Biochemist: The target is a DUF3263 domain-containing protein from Rhodococcus, possibly just one domain of it: MINDSAIEDAQILEFARRWLPYGGGNTGDLLVEFGLTPDGYISRLRRILDGPAVYQLDPQLRVRLREYVIKQTRGGRR

The starting design is an 88-residue minibinder: SRIRARLAIIRRRGRVSREIERAPPEEIERILRRGLREAEREGNRELAEFFRALLKDLREEGAEFVKMLARRIVVSAARRARLYEAAL

This is the structural model for those sequences.
């Protein structure tokens, strides 16, 4: 049984895993690979972290990714 | 299905990017503004943001930069479309 969102989640998470140690992905790469602005990318990451796919993540990546998303969200976007 | 909706967006990005690659530099803004209008009419916020980002890059970096991104987008979109097609 293939989950429709699994493809999207996997691609986004692999990008995040690759670039998070360097402060996240740059704007050009996000646009090229996913057609996403930085805000769109953060929104996608938040949805993944709030969903069931989060439990498939390496625990240390999960923690770092949550910290990253929280940091990027608190820049006055409420 | 979400796969089909994702595939449609990926293919749209690829098609418009190929159009940009082929276009004279002075036509790129028109192509992007048309894409933005279509995305807004369809209520497709993701595609609208994509076109707005390229319009910003065109203003700030120029036509050659946007054409370089378009070449990369064409390649990436083709690869990602194949992944989604395989999932159907």

Where on the target does it sit?

Structural biologist: On a mostly helical surface: D4, I7, E8 and Q11, the stretch from T27 to F34, and R44, plus loop residues G35 and T37. All structures and outcomes here are computed predictions, unconfirmed by experiment. Each variant is compared with the working design, the best so far.

Biochemist: Binder R6 forms a salt bridge with target E8 but lies near the like-charged target R44, while binder R13 rests against target G35. What do R6F and R13S together do to the interaction?

Structural biologist: They are predicted to loosen it greatly, leaving no reliable pose. Losing the salt bridge may matter, but either substitution could be responsible.

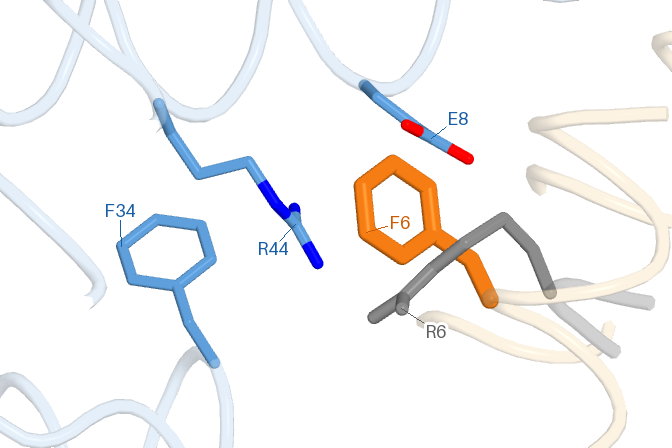
R6F overlaid on the earlier pose near target E8, F34 and R44, with the old side chain gray, the new orange and target residues blue. Here and below, any dashes link polar atoms that lie close in one sampled model; some don't hold up in repeat predictions, and the text doesn't count them.

Biochemist: Binder R2 touches target D4 and makes a backbone hydrogen bond with it. Would R2E be preferred over the working design?

Structural biologist: No, neither is predicted to bind better. E2 still touches target D4, without the hydrogen bond and despite their like charges. Perhaps the chain end is flexible enough to accommodate this.

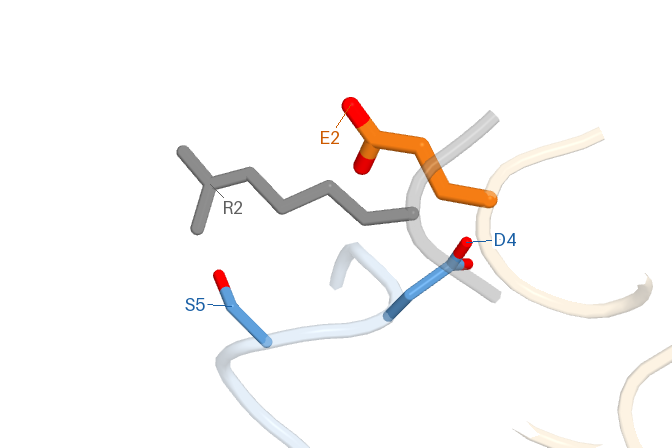
R2E beside target D4 and S5.

Biochemist: Binder I3 touches target D4. Binder R80 hydrogen-bonds to target Q11 and the E33 backbone, forms a salt bridge with E33, and lies against E33 and F34. Is the binder improved by I3L with R80H?

Structural biologist: It appears not; predicted binding is about the same. L3 still meets target D4, and H80 touches target Q11 and F34 while keeping the backbone bond. That salt bridge seems dispensable.

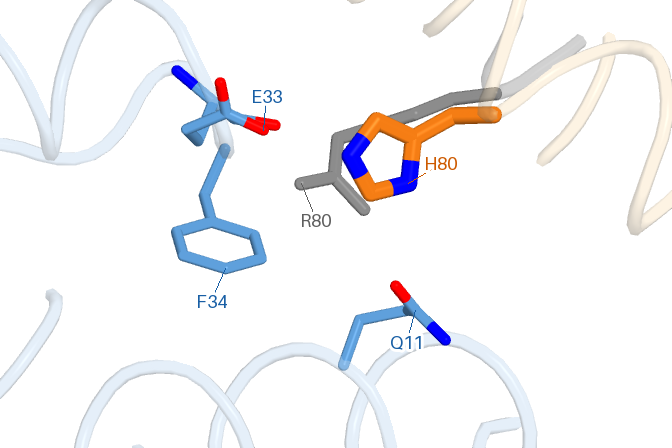
R80H with target Q11, E33 and F34.

Biochemist: Binder R13 contacts target G35, and binder L54 contacts target L31. Is it correct that R13K with L54F outperforms the working design?

Structural biologist: Incorrect; it is predicted to underperform badly, with no dependable placement. Lysine keeps the charge and phenylalanine stays hydrophobic, so shape may matter, but this pair cannot show at which position.

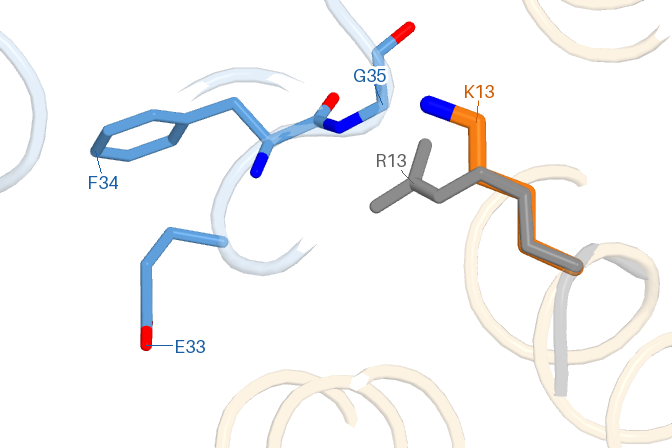
R13K overlaid on the earlier pose near target E33, F34 and G35.

Biochemist: Binder F50, in helix 3, lies against target L31 and G35. Is F50N a neutral change?

Structural biologist: No, it is predicted to be highly detrimental, and the pose becomes uncertain. Glycine has no side chain, so a flat ring can sit close to it while also covering the leucine. Small, polar asparagine probably cannot replace that surface.

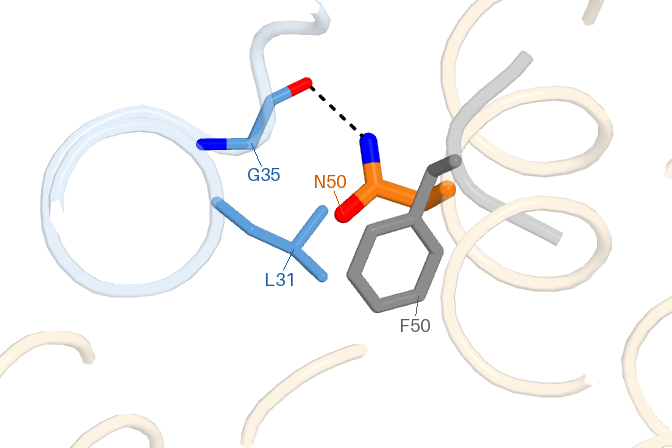
F50N with target L31 and G35.

Biochemist: Next to F50, binder E49 only grazes target T37. What do E49K and F50K do to the interaction?

Structural biologist: They loosen it sharply in the prediction, with no trustworthy pose. A charge against target L31 is a plausible cause, though E49K may contribute.

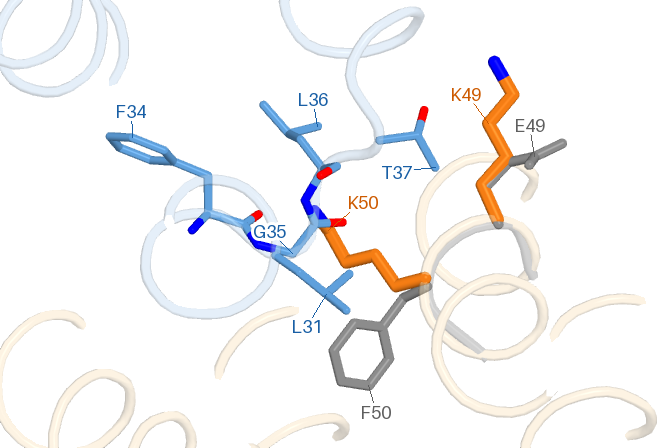
F50K and E49K overlaid on the earlier pose near target L31, F34, G35, L36 and T37.

Biochemist: Would F50M, putting methionine on that same target L31 and G35 patch, be preferred?

Structural biologist: No, the working design is predicted to bind better. The drop is smaller than with asparagine, though the pose is again uncertain. Hydrophobicity seems to help, but a flexible chain probably fits less well than the ring.

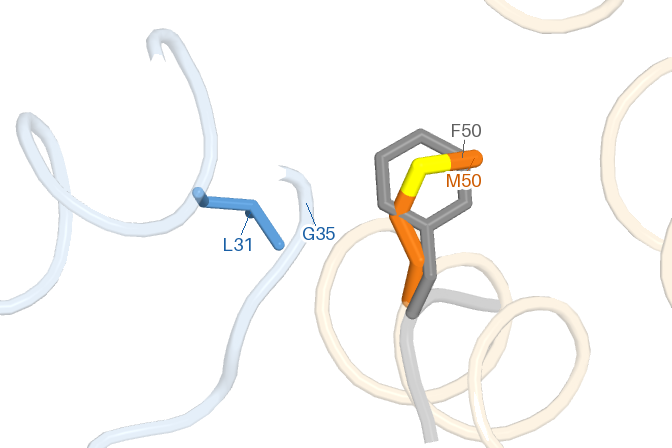
F50M with target L31 and G35.

Biochemist: Binder R80 reaches target Q11, E33 and F34. Is the binder improved by R80K?

Structural biologist: It appears not; predicted binding barely changes. K80 keeps the bond to the target's E33 backbone and the F34 contact, and forms its salt bridge with target E8 instead. Histidine keeps those first two contacts too, so they may be what counts.

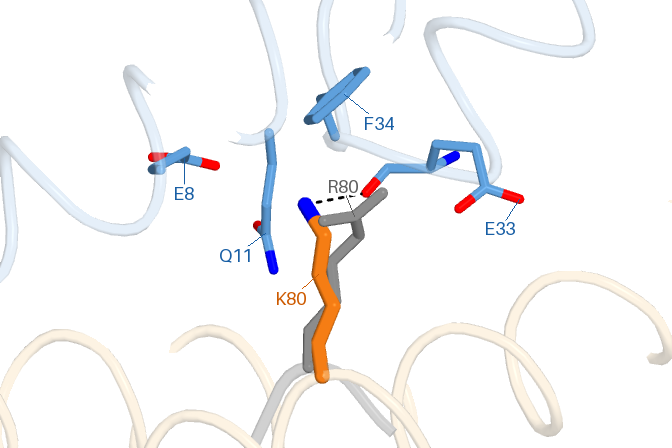
R80K with target E8, Q11, E33 and F34.

Biochemist: Binder L83 touches target Q11, and binder R13 sits by target G35. Is it correct that R13E with L83F outperforms the working design?

Structural biologist: Incorrect; it is predicted to do far worse, with no credible pose. An added acid may suit this acidic site poorly, or the ring may crowd target Q11. The two effects cannot be separated.

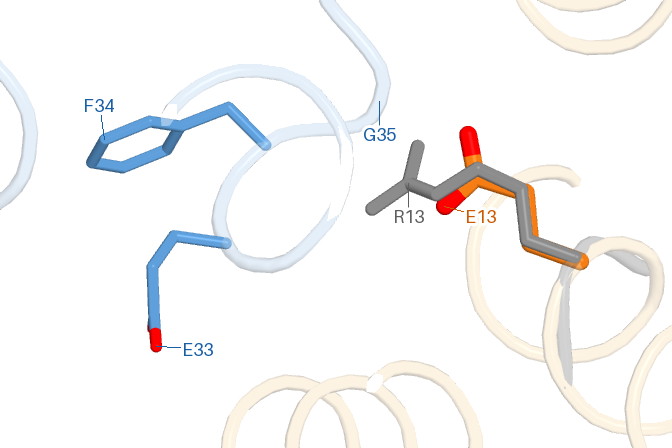
R13E overlaid on the earlier pose near target E33, F34 and G35.

Biochemist: Binder R72, in helix 4, forms a salt bridge with target D29 and leans on target V32. Is R72E neutral?

Structural biologist: No, it is predicted to be very damaging, and no convincing pose remains. The reversal presumably turns attraction to target D29 into repulsion. Unlike position 2, this one tolerates an acid poorly.

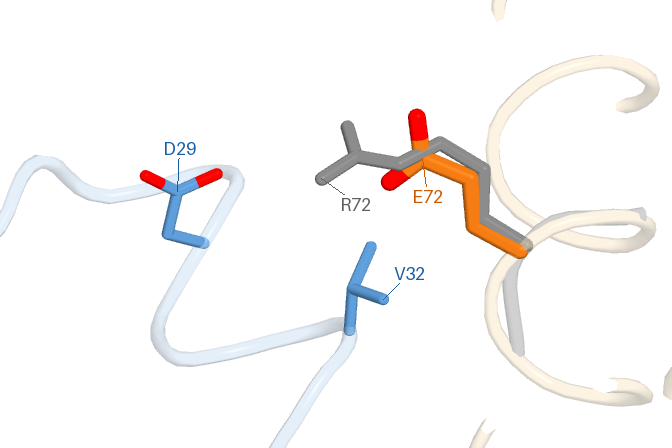
R72E overlaid on the earlier pose near target D29 and V32.

Biochemist: Binder E46 forms a salt bridge with target R44, and binder D57 just brushes target L31. What do E46D and D57L do to the interaction?

Structural biologist: They are predicted to tighten it, and this variant becomes the working design. D46 has no stable target contact and L57 still only brushes target L31, so the contacts don't explain the gain. Removing a charge beside the leucine might help, but neither substitution can be credited alone.

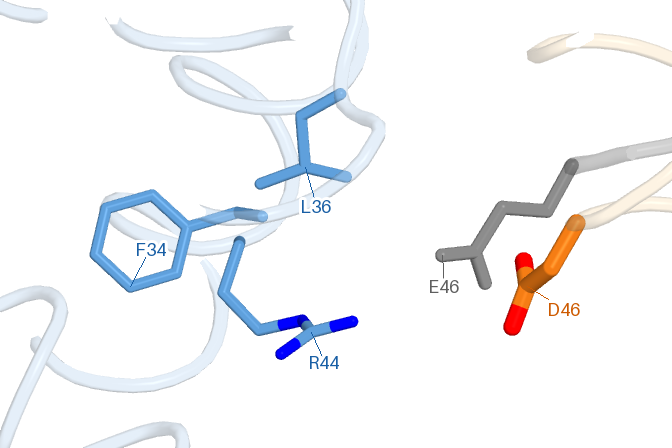
E46D with target F34, L36 and R44.

Biochemist: In this working design, binder R13 touches target G35 and hydrogen-bonds to the target's F34 backbone. Would R13Q be preferred?

Structural biologist: Yes, it is predicted to bind far better, and it is carried forward. Q13 hydrogen-bonds to the target's G35 backbone. Elsewhere, binder I3 gains contact with target I7, and binder L69 with target G28. Binder R80 moves its backbone bond from target E33 to F34, and binder R6 loses its salt bridge to target E8. The shorter, neutral amide may let the whole binder settle more snugly. The earlier serine, lysine and glutamate all came with a second substitution, so their own effects remain unknown.

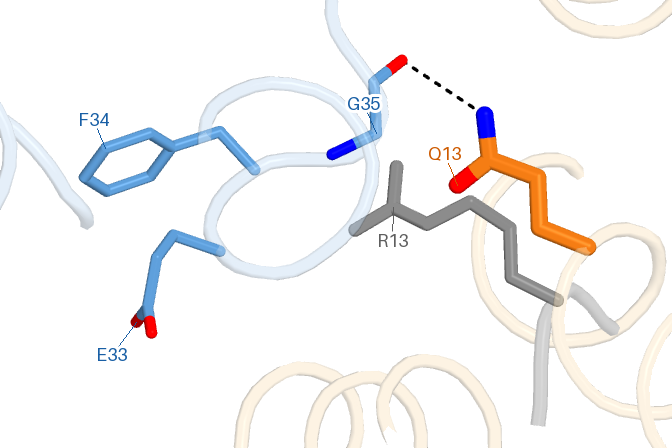
R13Q with target E33, F34 and G35.

Biochemist: Binder I28 has no consistent target contact. Binder S76 touches target V32 and hydrogen-bonds to its backbone. Is the binder improved by I28V with S76Q?

Structural biologist: It appears not; predicted binding stays level. V28 also makes no lasting contact. Q76 still touches target V32 without the hydrogen bond, and binder R79 loses its salt bridge to target E33. Neither polar link seems essential.

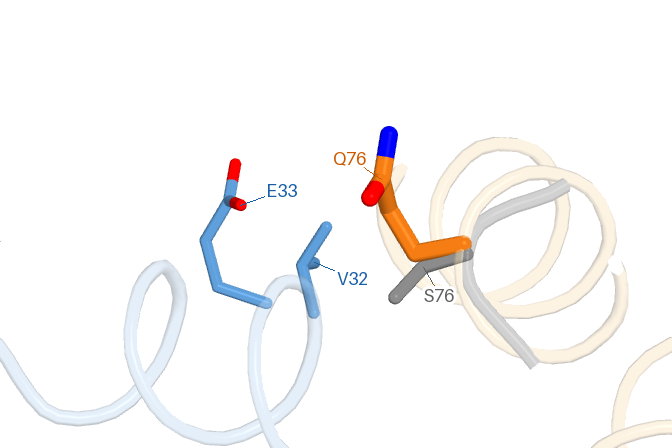
S76Q with target V32 and E33.

Biochemist: Binder R2 now simply rests against target D4. Is it correct that R2E outperforms this working design?

Structural biologist: Incorrect; predicted performance is on par. E2 sits near the like-charged target D4, again suggesting that charge matters little at this end.

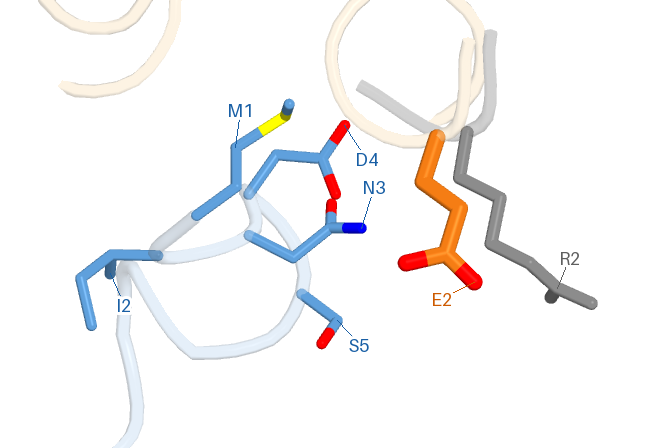
R2E with target M1, I2, N3, D4 and S5.

Biochemist: Binder L54 nestles against target L31. Is L54F on its own a neutral change?

Structural biologist: No, it is predicted to be detrimental. F54 scarcely reaches target L31, probably because the rigid ring cannot fit where branched leucine does. That may account for part of the earlier loss alongside R13K.

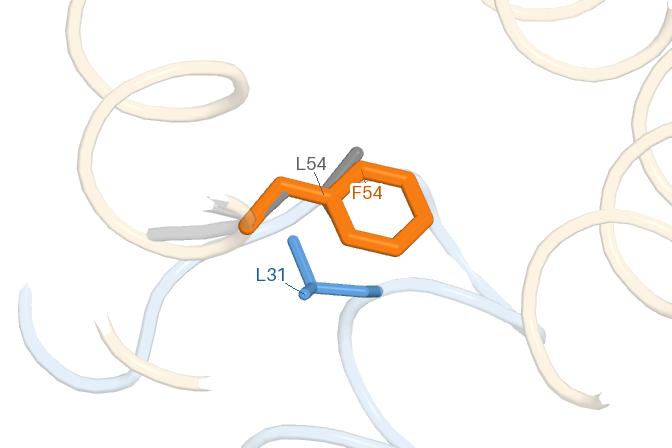
L54F with target L31.

Biochemist: Binder E38, in helix 2, makes no persistent target contact. What does E38R do to the interaction?

Structural biologist: Nothing notable; the predicted interaction holds. R38 makes no persistent contact either, so its charge is probably too remote to matter.

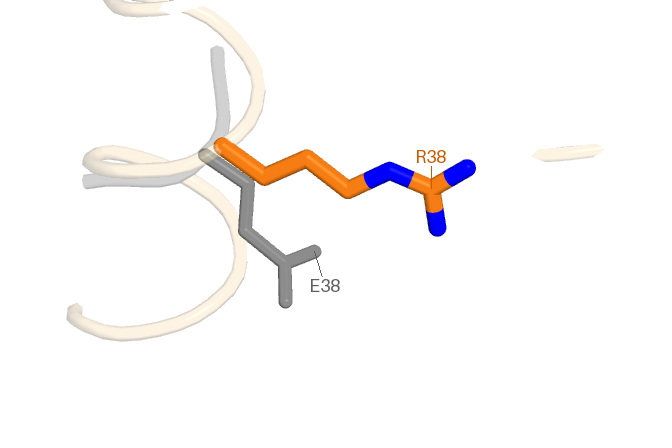
E38R, with no target residue close enough to be drawn.

Biochemist: Which design comes out best overall?

Structural biologist: The one carrying R13Q, E46D and D57L. It has a confidently modelled interface and is predicted to bind far better than the start. Its sequence is: SRIRARLAIIRRQGRVSREIERAPPEEIERILRRGLREAEREGNRDLAEFFRALLKLLREEGAEFVKMLARRIVVSAARRARLYEAAL

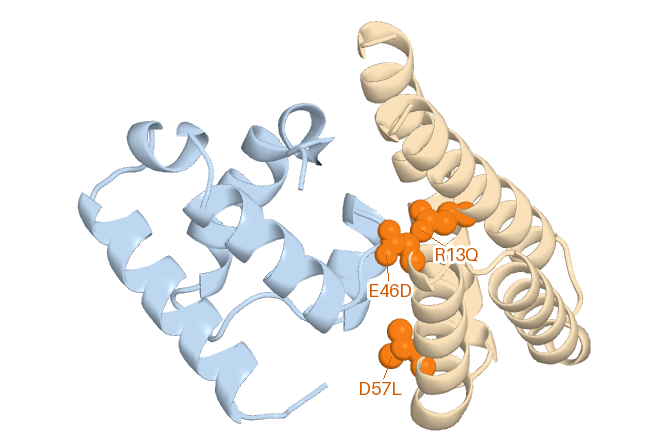
The final complex, with the target pale blue, the binder pale orange and side chains that differ from the start as orange spheres.

Biochemist: So what does this target want from a binder?

Structural biologist: The predictions favor well-fitted hydrophobic cover for target L31 and G35, with an aromatic ring at binder position 50 and leucine at 54. They favor arginine at 72, pairing with target D29 and lying against V32, and glutamine at 13, bonding to the target's G35 backbone. Binder D46 and L57 are supported only as a pair. Binder A53 on target L31, I73 on target V32, and L83, Y84 and A87 on target I7 complete much of the modelled surface, though none is varied alone.

Binder positions 2, 38, 76 and 80 accept the alternatives tried, and several salt bridges appear expendable. The predictions argue against replacing the ring at 50 with a polar or flexible side chain, putting phenylalanine at 54, or placing an acid at 72, opposite target D29.